# Reshaping a minibinder against a Corynebacterium SCP domain

The target was an SCP domain-containing protein from Corynebacterium, or possibly one domain of it. Its binding site was mostly helical, with exposed leucine and methionine side chains among many charged ones.

Target sequence: MKNIVRTVAATIIASSLLLPTTAVTASAQSSLSSGTFDLGMSHDSDPVAVQLEKAFEDYGLSRGHSLDLNAEMRAELLLRSVIKGHTITRNGRYLQLDPASNTLSSVSTVTPKEIQDFLEGINGGERLATSYFSGAPFRFGVAVGVKNGTYYLVTTQFTN

Starting minibinder, 63 residues: MTIEEFRARARRKGVTLSEARVERYAERYPDQVRALARKYGLDPDDLEAVKAVLSYYESLLAQ

Backbone model:
């Protein structure tokens, strides 16, 4: 029971290597031309966030874990709470255990370099996902978003 | 319950899903999305039914 919290809390490691990318710049140009009342809700349309979310999910599937719509919606709701400023990360992390639903959720900030390394499979970039998915299979969901240039990786897993 | 009733309940909780969000749920969770529509007595091939049920179900989690 208590081991689940220790497992998740220890495992998402941010790399400090910084590599700016032109893909991020191109996305910013596109949003400048749209005449915006998105009100910070554009995480559904950020192509890097979408790409990371899918790749992180696919990694978990490749390790025998299972995607769960309920866990996905919980991760998405937590992401929206972070973007609205209602949930605050501490040292780039937030962890929430909910015994009533048997879920454990986490928020991590991730850098563009960490995202790029994970997606390209270089510089040990798979460590972004390996510590989360290294144990026994579980049901999970993932939501990725961005606020003010900061990317948030949110996961929810069932603990039962 | 009707499609409009599912939508109304989701809106009271502040949940309205974009078309893009609905498509992403259906793409990644196709069997679960279809099962959810059938559970609530709606046609899983009707986009408006799927949208309404997803919005409603997510609203139950939002508390």
């Amino acid at each position: 029971m208590k081991n689940i919290v220790r497992t998740v809390a220890a495992t998402i490691i941010a790399s400090s290597l910084l590599l700016p990318t032109t893909a991020v710049t191109a996305s910013a140009q596109s949003s400048l031309s749209s005449g915006t009342f998105d009100l910070g809700m554009s995480h559904d349309s950020d192509p890097v966030a979408v790409q990371l979310e899918k790749a992180f999910e696919d990694y978990g599937l490749s390790r025998g874990h299972s995607l769960d719509l309920n866990a996905e919606m919980r991760a998405e709701l937590l992401l929206r709470s972070v973007i609205k400023g209602h949930t605050i990360t501490r040292n780039g992390r937030y962890l929430q255990l909910d015994p009533a639903s048997n879920t454990l959720s986490s928020v991590s900030t991730v850098t563009p370099k960490e995202i790029q390394d994970f997606l390209e499979g270089i510089n040990g970039g798979e460590r972004l996902a390996t510590s989360y998915f290294s144990g026994a299979p579980f049901r999970f969901g993932v939501a990725v978003g961005v606020k003010n240039g900061t990317y948030y990786l949110v996961t929810t897993q069932f603990t039962n | 319950m009707t499609i409009e009733e599912f939508r109304a309940r989701a809106r009271r909780k502040g949940v309205t899903l974009s078309e893009a969000r609905v498509e992403r749920y259906a793409e990644r969770y196709p069997d679960q999305v279809r099962a959810l529509a059938r559970k609530y007595g709606l046609d899983p091939d009707d986009l408006e039914a799927v949208k309404a049920v997803l919005s409603y179900y997510e609203s139950l989690l939002a508390q």

Every structure and binding outcome here was predicted by computation, and none came from an experiment. Each variant was built from and compared with the template, the best design up to that point. All substitutions were in the binder, and residues belong to the binder unless labelled as the target's.

## Helix 4 and the contacts beyond it

The model said that p.Glu58Trp, in helix 4, weakened the interface. Glu58 had rested against target Met73 and Leu77 and formed a salt bridge with target Arg80. Tryptophan touched all three and target Glu76, but lost the charge pair. Leu54, Leu61 and Ala62 also lost contacts, suggesting that the large ring disturbed its neighbours.

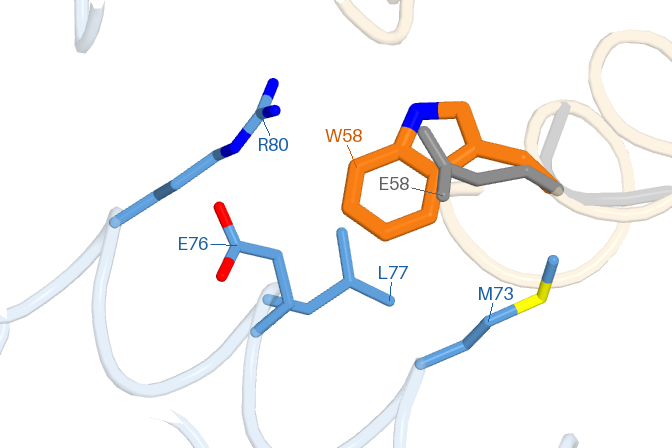
p.Glu58Trp near target Met73, Leu77 and Arg80, with the old binder laid onto the new pose (old side chain gray, new orange, target residues blue). Dashes in these pictures mark polar contacts in a single prediction; some don't hold up in repeat predictions, and the text doesn't count them.

For this binder, combining p.Arg21Gln, p.Tyr25Arg, p.Leu36Tyr and p.Leu61Met greatly hindered predicted binding. No reliable binding mode emerged. In helix 2, Arg21 had paired with target Asp44, Glu72 and Glu76, while Tyr25 had covered target Leu69, Glu72 and Met73. Losing either role could have contributed.

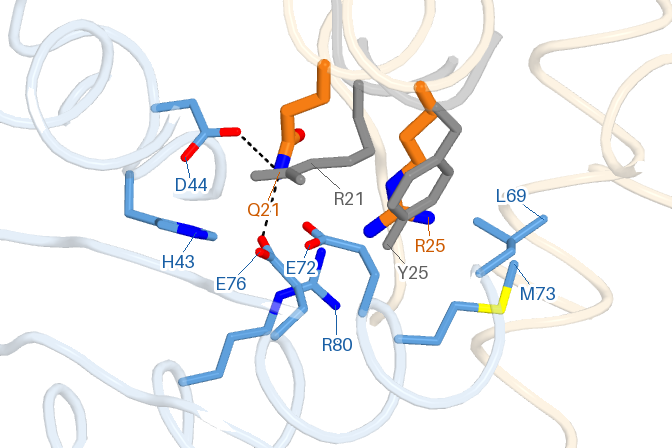
p.Arg21Gln and p.Tyr25Arg near target Asp44, Glu72, Met73 and Glu76.

Per the model, p.Val15Ala, p.Thr16Pro, p.Gln32Arg and p.Glu58Leu together probably lowered affinity. In helix 3, Arg32 still touched target Leu69 but lacked glutamine's hydrogen bonds to the backbone of target Leu67 and Leu69. Leu58 kept the nonpolar contacts without the salt bridge, and the loop backbone at Pro16 gained a hydrogen bond to target Arg80. This variant could not separate their effects.

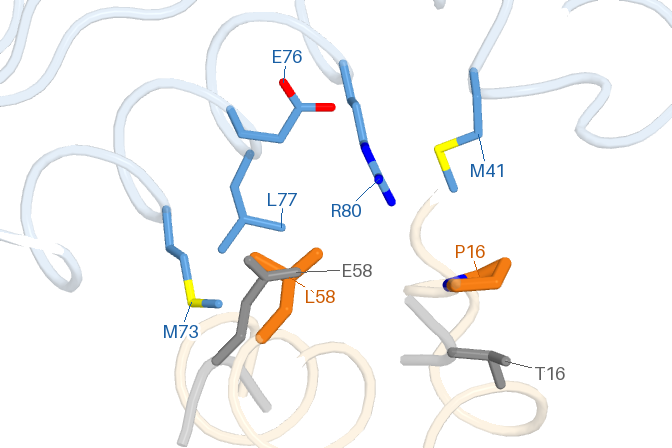
p.Glu58Leu and p.Thr16Pro near target Met73, Leu77 and Arg80.

## Helices 2 and 3 and the adjoining loops

Introducing p.Tyr25Phe, p.Glu27Trp, p.Arg28Tyr and p.Tyr29Thr was expected to lower affinity sharply. The binder could no longer be placed with confidence. Possible causes included removing the charge of Arg28, which had paired with target Glu57 and Asp58, and the ring of loop residue Tyr29, which had lain across target Leu67, Asp68, Leu69 and Glu72.

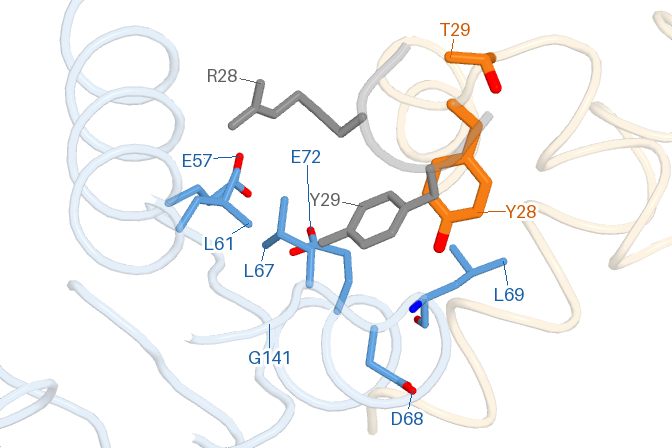
p.Arg28Tyr and p.Tyr29Thr, laid onto the template's pose, near target Glu57, Leu67, Leu69 and Glu72.

With p.Leu17Phe, p.Arg21Gln, p.Tyr25Thr and p.Tyr57Phe, recognition of the target was predicted to deteriorate severely. The complex was too uncertain to interpret. Besides the Arg21 charge and Tyr25 ring, this variant removed the hydroxyl of Tyr57, a helix 4 residue that had hydrogen-bonded to target Asn70.

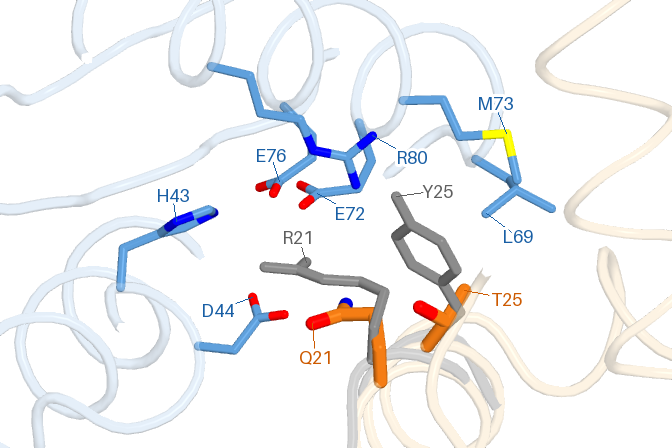
p.Arg21Gln and p.Tyr25Thr, laid onto the template's pose, near target Asp44, Leu69, Glu72 and Glu76.

The model indicated that p.Val33Ala, in helix 3, greatly weakened the interface. Both side chains merely grazed target Leu69, so direct contacts did not explain the result. Arg28 switched from target Asp58 to target Glu53 and Glu72, hinting that valine might have supported the binder's shape.

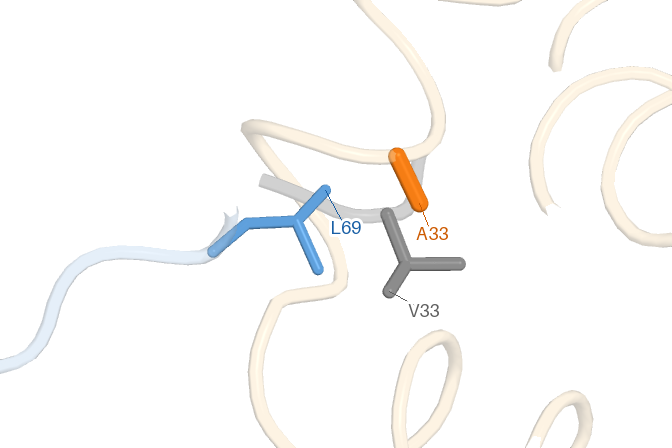
p.Val33Ala beside target Leu69.

## The face formed by helices 2 and 4

Modelled binding was badly hindered by p.Leu17Phe, p.Ser18Ala, p.Arg24Met and p.Leu61Phe together. No dependable orientation was found. Neutral methionine could not reproduce the salt bridge from Arg24 to target Glu53, and phenylalanine added bulk where Leu61 had fitted against target Asn70, Met73 and Arg74.

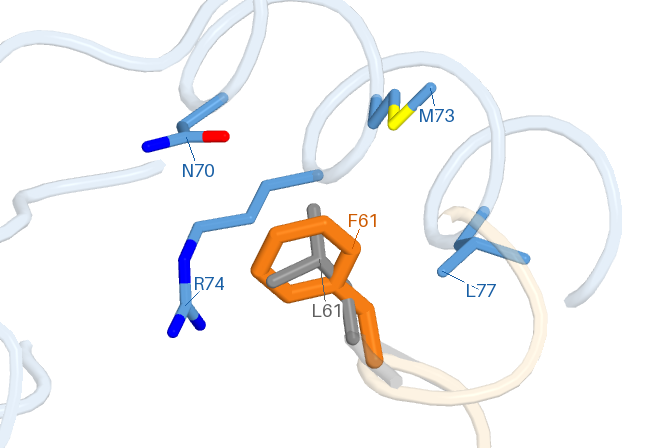
p.Leu61Phe near target Asn70, Met73, Arg74 and Leu77.

According to the model, p.Ser18Lys, p.Arg28Tyr, p.Leu54Phe and p.Tyr57Ser probably cut affinity steeply. The binder's position became unclear. The set removed the Arg28 charge and resized two residues that had touched target Met73, enlarging Leu54 and shrinking Tyr57, so no single cause stood out.

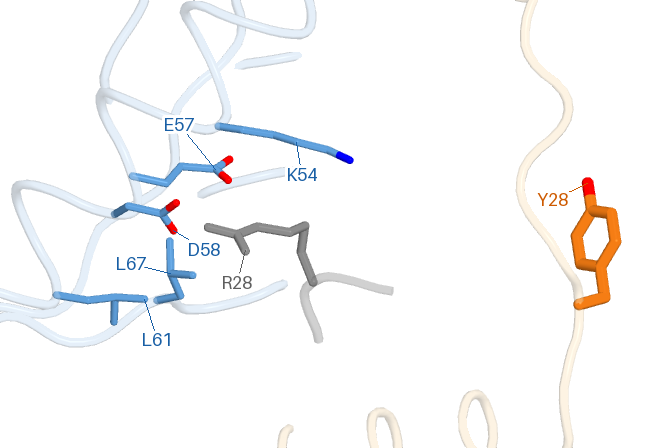
p.Arg28Tyr, laid onto the template's pose, near target Lys54, Glu57 and Asp58.

A binder carrying p.Tyr25Gln, p.Leu54Ile, p.Glu58Arg and p.Leu61Phe was expected to have much lower affinity. Gln25 hydrogen-bonded to target Glu72 and Glu76, Arg58 paired with target Glu76, and Phe61 kept leucine's partners. However, positions 25 and 54 largely withdrew from target Met73, and Arg58 approached the like charge of target Arg80. The new polar contacts apparently did not compensate.

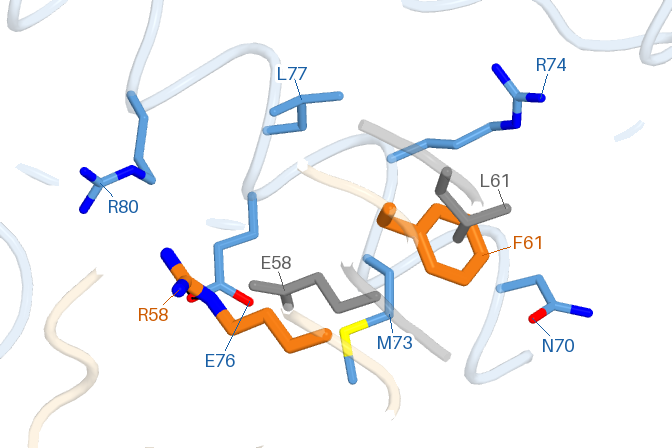
p.Glu58Arg and p.Leu61Phe near target Met73, Arg74, Glu76 and Arg80.

When p.Arg28Leu was made alone, predicted recognition deteriorated. The salt bridges to target Glu57 and Asp58 disappeared, and leucine only brushed target Glu57 and Leu67. This acidic patch seemed to prefer a long, positive side chain.

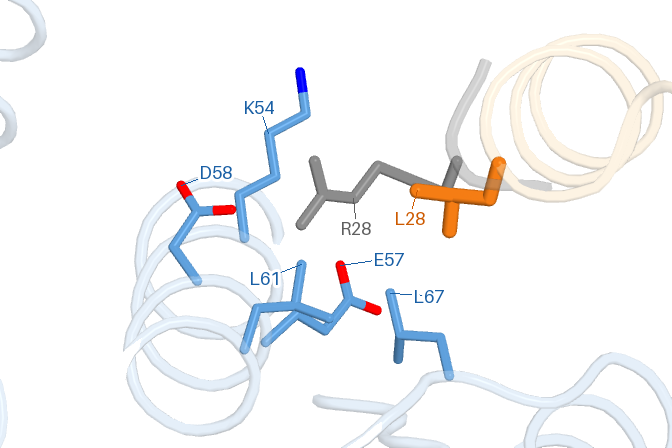
p.Arg28Leu near target Glu57, Asp58 and Leu67.

In the model, p.Tyr25Asn weakened the interface drastically. Asparagine hydrogen-bonded to target Glu76 but gave up the ring's packing against target Leu69, Glu72 and Met73, while Arg24 lost its salt bridge to target Glu53. A small polar group was probably a poor replacement for broad surface coverage.

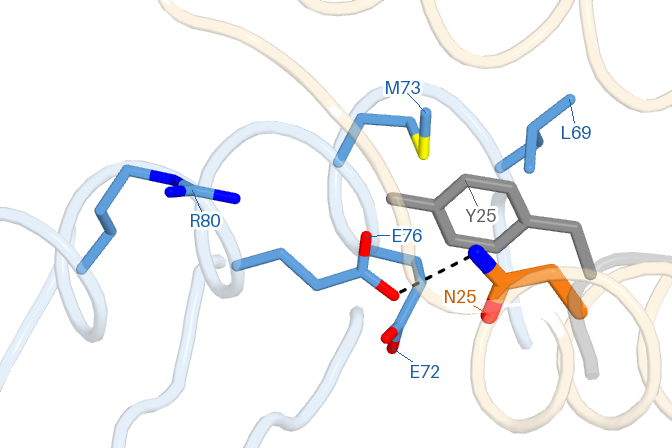
p.Tyr25Asn near target Leu69, Glu72, Met73 and Glu76.

## Around target Leu69, Met73 and Leu77

For this binder, p.Glu58Leu alone helped predicted binding, and the variant became the template. Leucine retained contact with target Met73 and Leu77 while giving up the salt bridge to target Arg80. New hydrogen bonds joined the Thr16 backbone to target Arg80 and Tyr25 to target Glu72.

Burying a charge carries a cost, so a moderately sized hydrophobic side chain plausibly suited this patch better than glutamate, without tryptophan's bulk. When p.Glu58Leu appeared earlier, the accompanying substitutions had evidently masked its benefit.

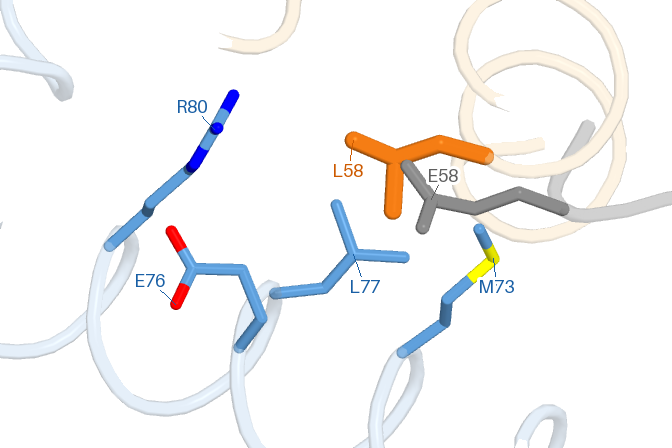
p.Glu58Leu near target Met73, Glu76, Leu77 and Arg80.

Per the model, p.Leu54Trp, in helix 4, probably caused a large drop in affinity. Leucine had nestled against target Met73, whereas tryptophan yielded no trustworthy complex. There may have been too little room for its double ring.

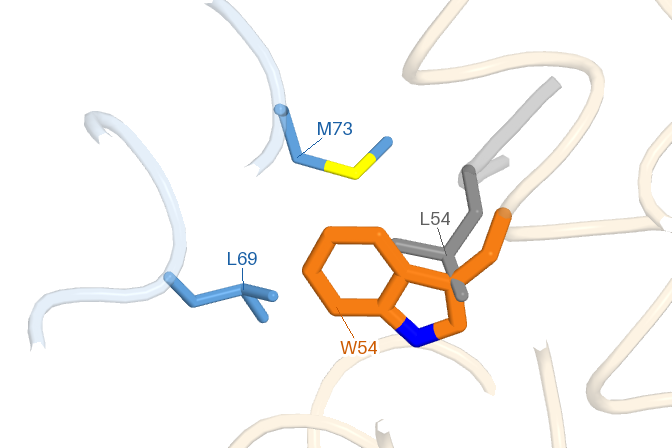
p.Leu54Trp beside target Leu69 and Met73.

Together, p.Lys13Ala, p.Thr16Val, p.Tyr29Leu and p.Asp31Gly were expected to raise affinity, and all four entered the template. Leu29 preserved tyrosine's packing against target Leu67, Asp68, Leu69 and Glu72, though not its hydrogen bond to the last of these. Val16 kept the backbone bond to target Arg80, while positions 13 (helix 1) and 31 (helix 3) made no lasting target contact before or after. Leu54 and Tyr57 now reached target Leu69, suggesting a closer hydrophobic fit that could not be credited to any one substitution.

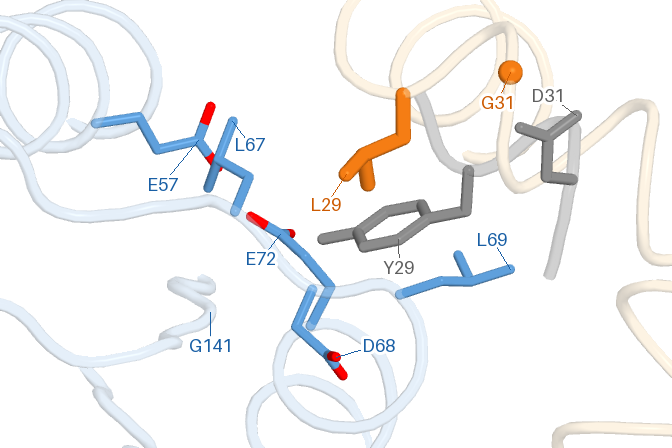
p.Tyr29Leu and p.Asp31Gly near target Leu67, Asp68, Leu69 and Glu72.

Once p.Tyr25Phe, p.Gln32Arg, p.Leu58Phe and p.Leu61Ala were made, computed recognition deteriorated greatly. The binder shifted, and Arg32 lacked the hydrogen bonds to the target backbone. Phe25 lost target Met73, Phe58 exchanged target Leu77 for target Glu76, and Ala61 retained only target Met73. The damage may have been shared among these positions.

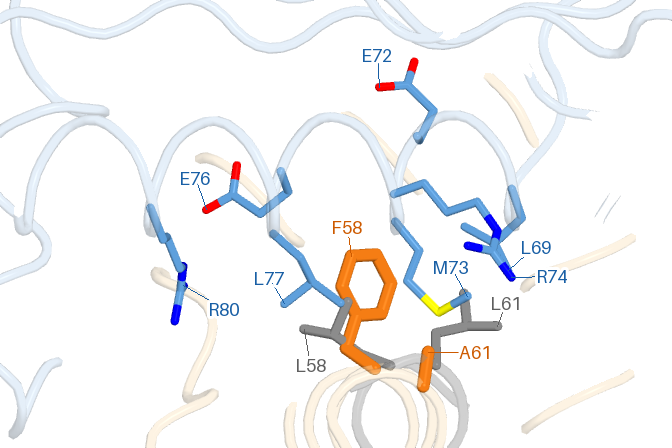
p.Leu58Phe and p.Leu61Ala near target Met73, Arg74, Glu76 and Leu77.

## The polar rim and its neighbours

The model said that p.Val15Gln left the interface about as strong as before, and it was not carried forward. This loop valine had skimmed target Leu77 and Arg80. Glutamine hydrogen-bonded to that arginine, but such a bond may add little where it competes with water.

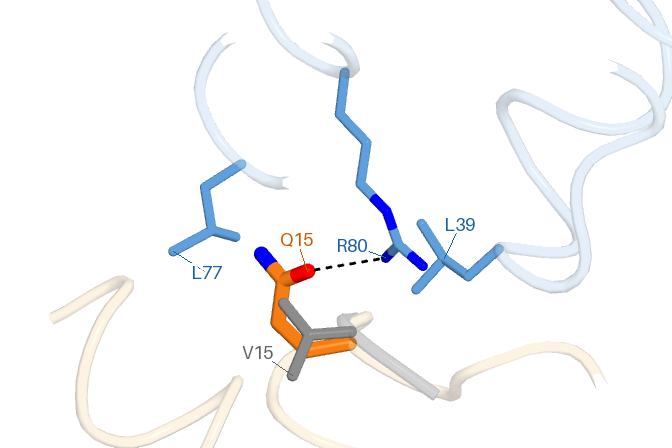
p.Val15Gln near target Leu39, Leu77 and Arg80.

For this binder, p.Arg21Asn, p.Gln32Asn, p.Leu54Asn and p.Leu61Phe severely hindered predicted binding. No convincing arrangement emerged. The set removed the Arg21 charge facing target Asp44, Glu53 and Glu76, shortened Gln32 and enlarged Leu61. It also put a polar group where Leu54 had met target Leu69 and Met73.

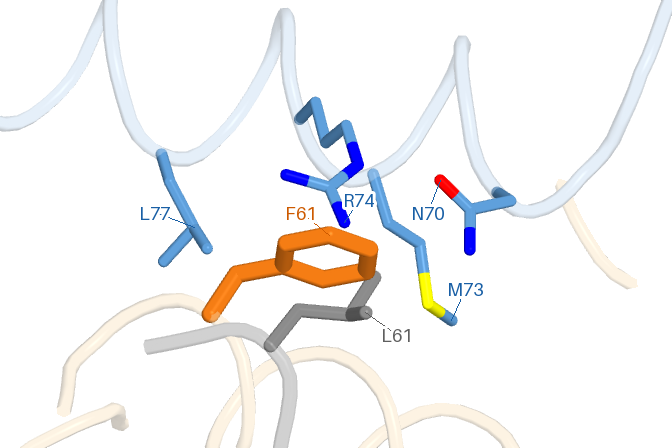
p.Leu61Phe, laid onto the template's pose, near target Asn70, Met73 and Arg74.

## The interface as a whole

The best design carried p.Lys13Ala, p.Thr16Val, p.Tyr29Leu, p.Asp31Gly and p.Glu58Leu. Its predicted binding was far better than that of the starting design, and its interface was modelled with confidence.

Final sequence: MTIEEFRARARRAGVVLSEARVERYAERLPGQVRALARKYGLDPDDLEAVKAVLSYYLSLLAQ

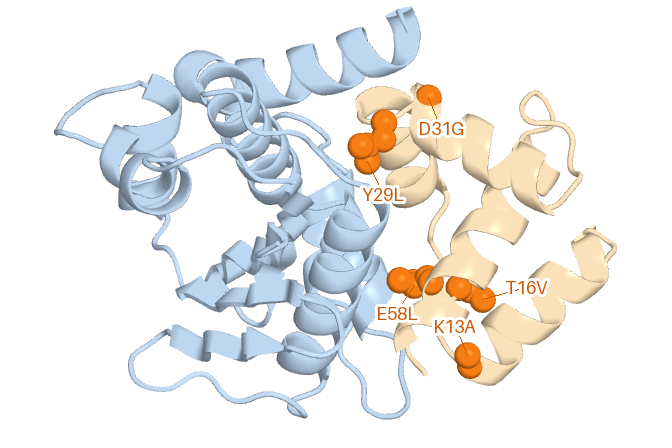
The final complex, with the target pale blue, the binder pale orange and side chains that differ from the start as orange spheres.

The predictions favored nonpolar coverage of target Leu69, Met73 and Leu77, supplied by Tyr25, Leu29, Leu54, Tyr57, Leu58 and Leu61. Single substitutions supported an aromatic ring at position 25 and leucine-sized side chains at 54 and 58. Evidence for positions 29, 57 and 61 came only from combinations.

Around that centre, they favored arginine at position 28, facing target Glu57 and Asp58. Less directly, they supported keeping Arg21 and Arg24 opposite the target's other acidic residues, and Gln32 against its loop backbone. They disfavored tryptophan at 54 or 58, trading the Tyr25 ring for a small polar group, and trimming Val33, even though that residue hardly met the target.